Target, a GIY-YIG domain-containing protein (possibly one domain of it): MKGTYTLLIKLPRDREIKIGALGEIMFREGGYAYVGSGLKSLEARIERHLREEKRYHWHIDYFLPESKIKKVIYIESDKRKECVIAYKLDEVFSKIEDFGSSDCKCKSHLFFSKHISKLEEKIVSIFREIGSKPRKW

Starting binder, a 91-residue miniprotein: MKKRRLRSEEVEDLLFGVNVARRLGRGSLYPAFRLLARDVSIERVTSAETLEDSEDEKRLRVRYRDKDGRERTLELRFRKIGENEWELEYS

Structure prediction before any mutation:
Amino acid sequence: MKGTYTLLIKLPRDREIKIGALGEIMFREGGYAYVGSGLKSLEARIERHLREEKRYHWHIDYFLPESKIKKVIYIESDKRKECVIAYKLDEVFSKIEDFGSSDCKCKSHLFFSKHISKLEEKIVSIFREIGSKPRKW
Amino acid sequence: MKKRRLRSEEVEDLLFGVNVARRLGRGSLYPAFRLLARDVSIERVTSAETLEDSEDEKRLRVRYRDKDGRERTLELRFRKIGENEWELEYS
């Protein structure tokens, strides 16, 4: 299927992580939301993020080994909605500047909250607001 | 038969991990089964079946290959016993 997804991720402790060309970034312990799309196969994209062994291509690939994906929430869509979602998350949550956004006008596709449940609540609200039915993986 | 007390977050983690294992087929799920690591040696999950899924009780049957290459079955029963307290029974 085609769609847009969010990864709800927990970082268990403060960590400095080298994120490819972005360099060393200090990440706070807490919750993170990553926004992406799978226009060829949503399933294959999500499954790639969930695998423990993979090549490093995207910024998110450097972050995930240090963290734990807790949930995946997605919508089925023929259109890329990740920038719409990212803009709405940016209104409420801190962002990791330039993370995962080289292909779009967004400032970031990775957002932070000390409490991961707040990210989840807002993501579900955003999906419903844009007329989409959120689903859990 | 083993029993453990779990918080709701730990139940959610284990259920998510079982679902990931079912979808990936051959992936390692050691993080999801860390809570059971002393009793269960999982190399790969081959299938997972939901037997019960209610607000107060969840039951799953997980078929897996252990690290010695043997096919085994793990039966998981989660029962809610308090506001943020669950009992996990497994064999």

The binder's first helix lies against a site with a hydrophobic patch and charged edges. Its Phe16 rests on the target's Leu50 and the strand from Ile69 to Val72, while its Val20 and Leu24 also meet Leu50. Binder Glu9 and Asp13 pair with target lysines, and binder Asn19 and Arg23 reach target Trp137.

All structures and binding changes here are computed, not measured. Each step modifies the reference, the best design so far.

## Step 1: Positions 16, 23 and 24

Swap in F16I, R23T and L24I, and the design is predicted to bind more weakly. No reliable pose emerges. Three contacting residues become beta-branched, which helices tend to dislike, but their effects cannot be separated.

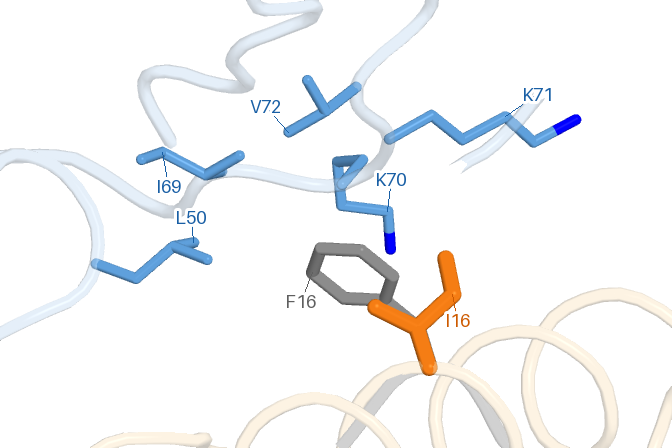
F16I overlaid on the earlier pose near Leu50 and Ile69 to Val72, with the old side chain gray, the new orange and target residues blue. Throughout, dashed lines are the polar contacts of just the one model drawn; the text goes by what most predictions agree on, which may be fewer bonds.

## Step 2: Position 23

The binder is changed by R23L, and predicted binding suffers. Arginine lay against the target's Trp137. Leucine could also suit an aromatic ring, but this variant's placement is uncertain, so contacts offer no explanation.

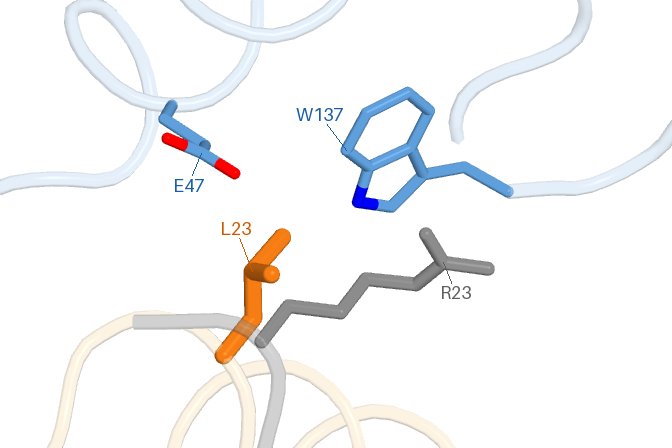
R23L overlaid on the earlier pose, beside target Glu47 and Trp137.

## Step 3: Position 24

The L24S variant's computed affinity is lower than the reference's. Leucine touched the target's Glu47 and Leu50. Small, polar serine probably covers that surface poorly, though no dependable pose confirms this.

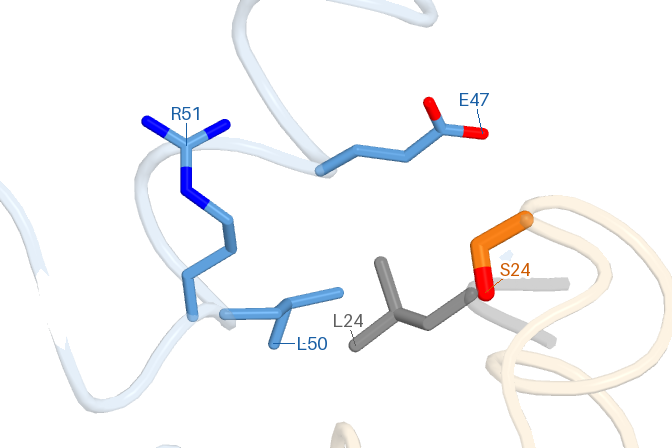
L24S with target Glu47, Leu50 and Arg51.

## Step 4: Position 23

Swapping in R23Q gives a weaker predicted binder, with no settled pose. Glutamine is shorter than arginine and uncharged, and may sit less well on the target's Trp137.

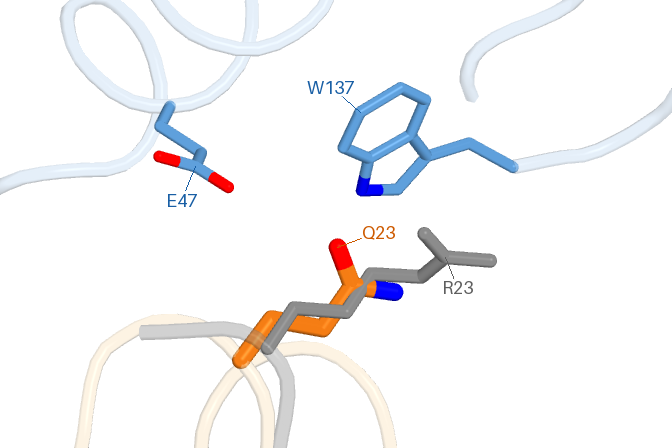
R23Q overlaid on the earlier pose, near target Glu47 and Trp137.

## Step 5: Positions 12, 23 and 30

With E12L, R23E and Y30F, modelled binding is impaired. The pose is unresolved. Glutamate at 23 would put negative charge near the target's Glu47, while leucine at 12 removes an acid near its Lys71. Either could contribute.

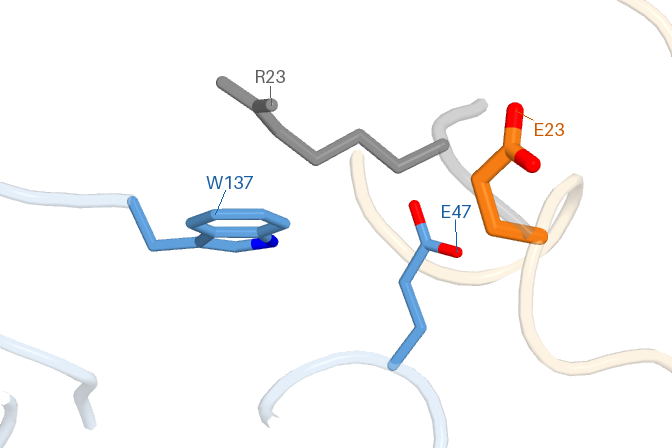
R23E overlaid on the earlier pose, facing target Glu47 and Trp137.

## Step 6: Positions 13, 19 and 23

Affinity is expected to fall with D13T, N19G and R23Y. Threonine cannot keep Asp13's salt bridges to target Lys68 and Lys70, and glycine lacks the amide side chain with which Asn19 could bond to Trp137's backbone. Without a trustworthy pose, the cause stays open.

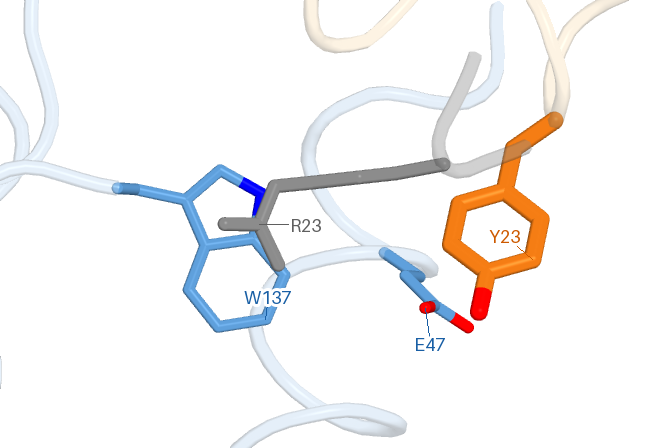
R23Y overlaid on the earlier pose, with target Glu47 and Trp137.

## Step 7: Positions 17, 30 and 90

Swap in G17V, Y30F and Y90F, and predicted binding weakens, again without a clear pose. Binder Tyr30 only grazed the target's Glu52, and the other two made no lasting contact, so the old contacts explain little. The starting design remains the reference.

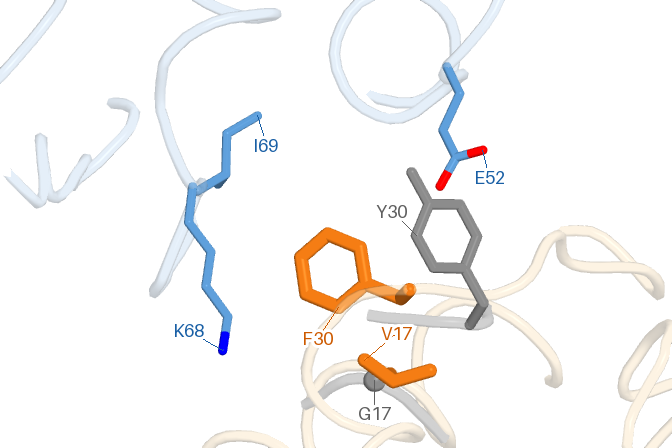
Y30F and G17V overlaid on the earlier pose, near target Glu52, Lys68 and Ile69.

## Step 8: Position 41

The binder is changed by S41G, and predicted binding improves. Neither residue at this loop position holds a target contact, so the effect is presumably indirect, perhaps through glycine's backbone freedom.

Elsewhere, binder Phe16 and Asn19 now pack against Trp137, and Leu29's backbone hydrogen-bonds to Lys68. Binder Glu9 loses its salt bridge to Lys70, and Val20 its packing on Leu50. This variant becomes the reference.

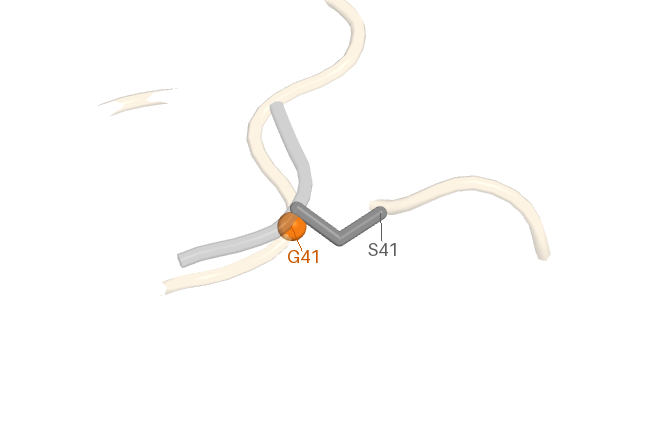
S41G, with the old binder overlaid on the new pose and no target residue close enough to draw.

## Step 9: Position 23

The R23L variant's computed affinity is far below that of the new reference. As in step 2, replacing the arginine on target Trp137 with leucine, and nothing else, leaves no credible pose.

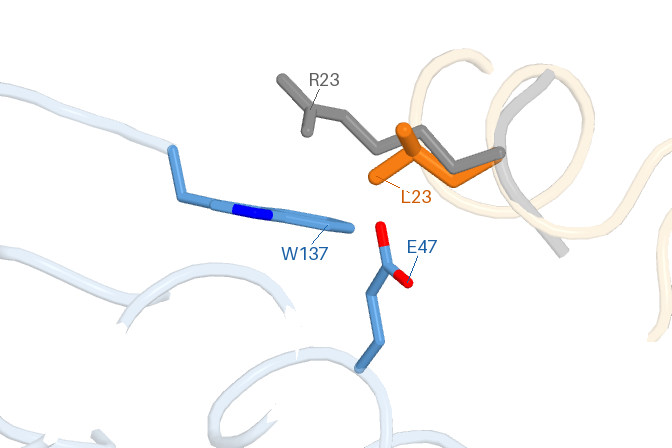
R23L overlaid on the earlier pose, alongside target Glu47 and Trp137.

## Step 10: Positions 12, 23 and 29

Swap in E12D, R23L and L29D, and the design is predicted to bind more strongly. Leu23 now packs against the target's Glu47, Leu50 and Arg51 as well as Trp137. Asp12 keeps glutamate's salt bridge to Lys71 and adds packing there. Asp29 retains the backbone bond to Lys68 and adds a salt bridge. Binder Asn19 loses its hydrogen bond, and Leu24 its contact with Glu47.

Since R23L alone fared worse, the aspartates may help hold a pose in which leucine fits. All three swaps enter the reference.

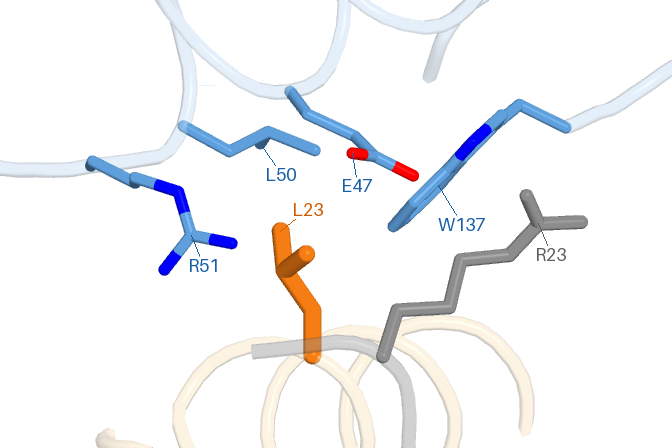
R23L among target Glu47, Leu50, Arg51 and Trp137.

## Step 11: Positions 19, 23 and 48

With N19T, L23K and A48S, modelled binding declines. Thr19 still meets the target's Trp137, and position 48 stays out of contact. Lys23 keeps only Trp137 of leucine's four partners. Binder Leu24 regains Glu47, but Phe16 loses Trp137. Thinner packing is a plausible cause.

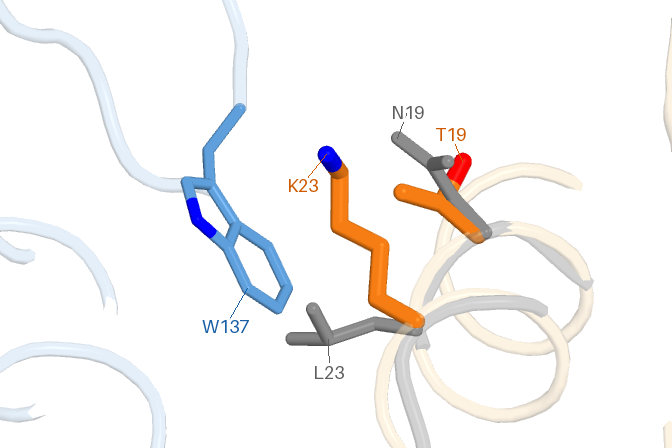
L23K and N19T beside target Trp137, with the old binder overlaid on the new pose.

## Step 12: Positions 22, 24 and 29

Affinity is expected to drop sharply with R22E, L24I and D29S. No firm pose is found. Binder Arg22 and Leu24 made only glancing contacts, whereas Asp29 had a salt bridge to target Lys68 that serine cannot form. That loss is one suspect.

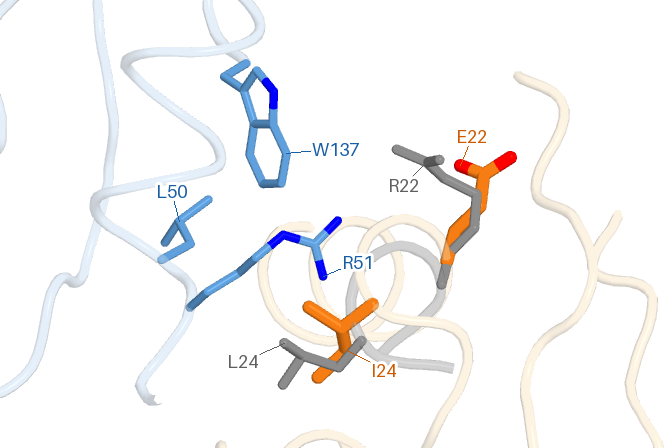
L24I and R22E overlaid on the earlier pose, near target Leu50, Arg51 and Trp137.

## Step 13: Positions 13, 16 and 23

Swapping in D13E, F16Y and L23I gives a much weaker predicted binder, of uncertain placement. Glutamate preserves the charge facing target Lys70. Tyrosine, however, adds a hydroxyl to a closely packed ring, and isoleucine reshapes another broad contact. No single swap can be blamed.

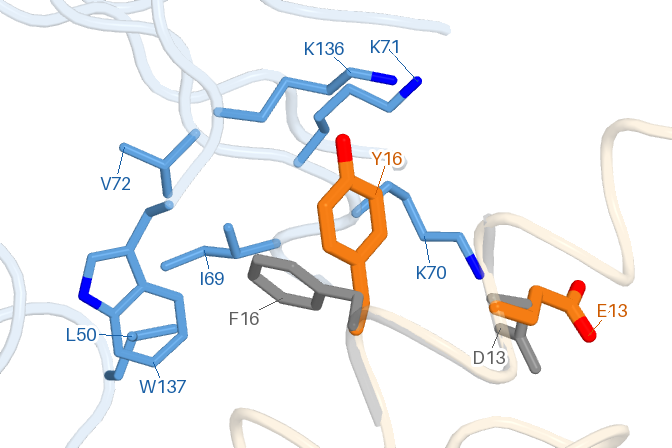
F16Y and D13E overlaid on the earlier pose, near target Leu50, Ile69 to Val72, Lys136 and Trp137.

## Step 14: Positions 16, 20 and 29

The binder is changed by F16I, V20A and D29Q, and predicted binding is severely impaired. The pose is indeterminate. Two hydrophobic side chains shrink near the target's Leu50 and Trp137, and the charge facing Lys68 disappears, so both packing and pairing may suffer.

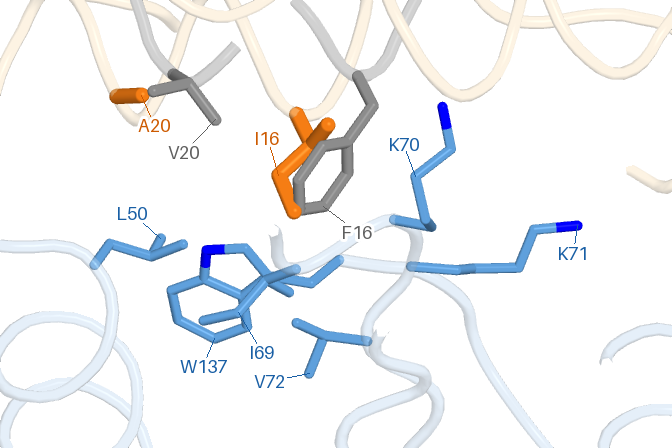
F16I and V20A with target Leu50, Ile69 to Val72 and Trp137.

## Step 15: Position 12

The D12S variant's computed affinity is lower than the reference's. Aspartate packed against target Lys71 and formed a salt bridge with it, while serine only brushes it. This single swap suggests that the acid matters.

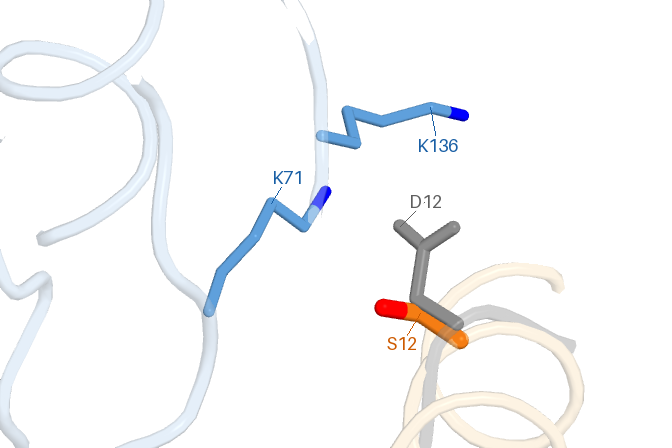
D12S near target Lys71 and Lys136.

## Step 16: Position 19

Swap in N19Q, and the design is predicted to bind far more weakly. Glutamine packs on the target's Trp137 as asparagine did, but binder Phe16 loses that contact, as in step 11. The extra methylene may disturb how the two share the tryptophan.

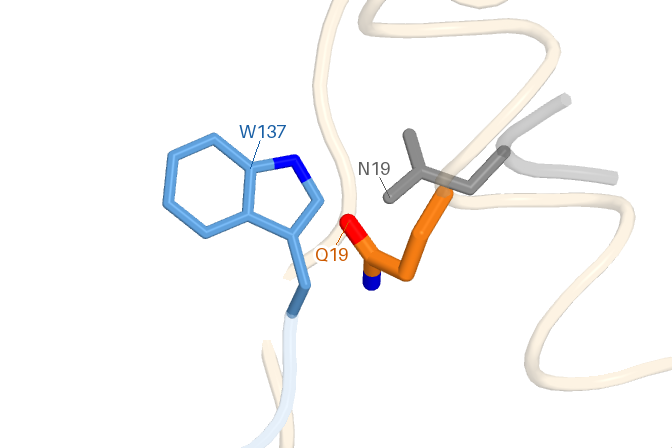
N19Q against target Trp137.

## Step 17: Position 13

With D13E, modelled binding is enhanced. Glutamate keeps the salt bridge to target Lys70, and binder Asp12 gains another with Lys136. Its longer reach may let the helix settle more favorably. This swap was thus probably not the problem in step 13, and it joins the reference.

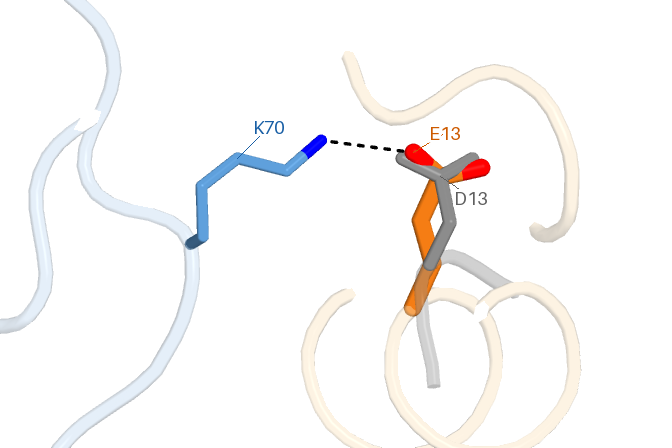
D13E with target Lys70.

## The resulting design

The best design carries E12D, D13E, R23L, L29D and S41G: MKKRRLRSEEVDELLFGVNVARLLGRGSDYPAFRLLARDVGIERVTSAETLEDSEDEKRLRVRYRDKDGRERTLELRFRKIGENEWELEYS

Its interface is modelled with confidence, and its predicted binding is far better than the start's.

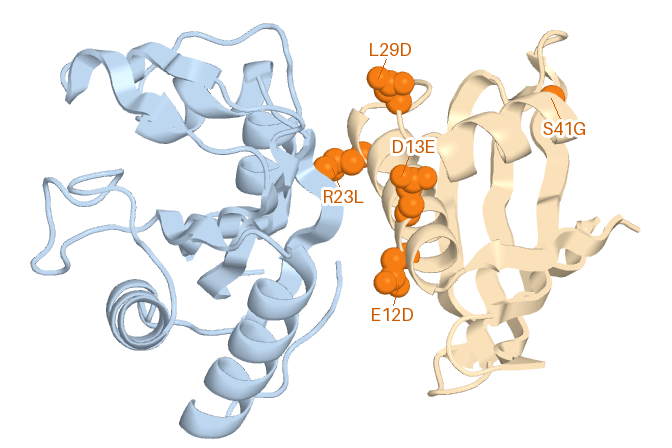
The final complex, target pale blue and binder pale orange, with side chains that differ from the start as orange spheres.

The predictions favor a hydrophobic center on the binder's first helix. Phe16 spans the target's Ile69 to Val72 and Trp137, while Val20 and Leu24 cover Leu50. Leu23 finally rests on Glu43, Ile46, Glu47 and Trp137, but was favored only alongside Asp12 and Asp29. Compact Asn19 also meets Trp137.

Around this center, they favor acids facing the target's lysines: Asp12 for Lys71 and Lys136, Glu13 for Lys70, and Asp29 for Lys68. Binder Arg22 pairs with target Glu43, and Tyr30 packs on Lys68 and bonds to Ile69's backbone. Glycine is preferred to serine at binder position 41, away from the interface.

The predictions argue against serine at binder positions 12 and 24, and glutamine at 19 and 23. Replacing Phe16 or Asp29 also looks risky, though that evidence comes only from combined swaps.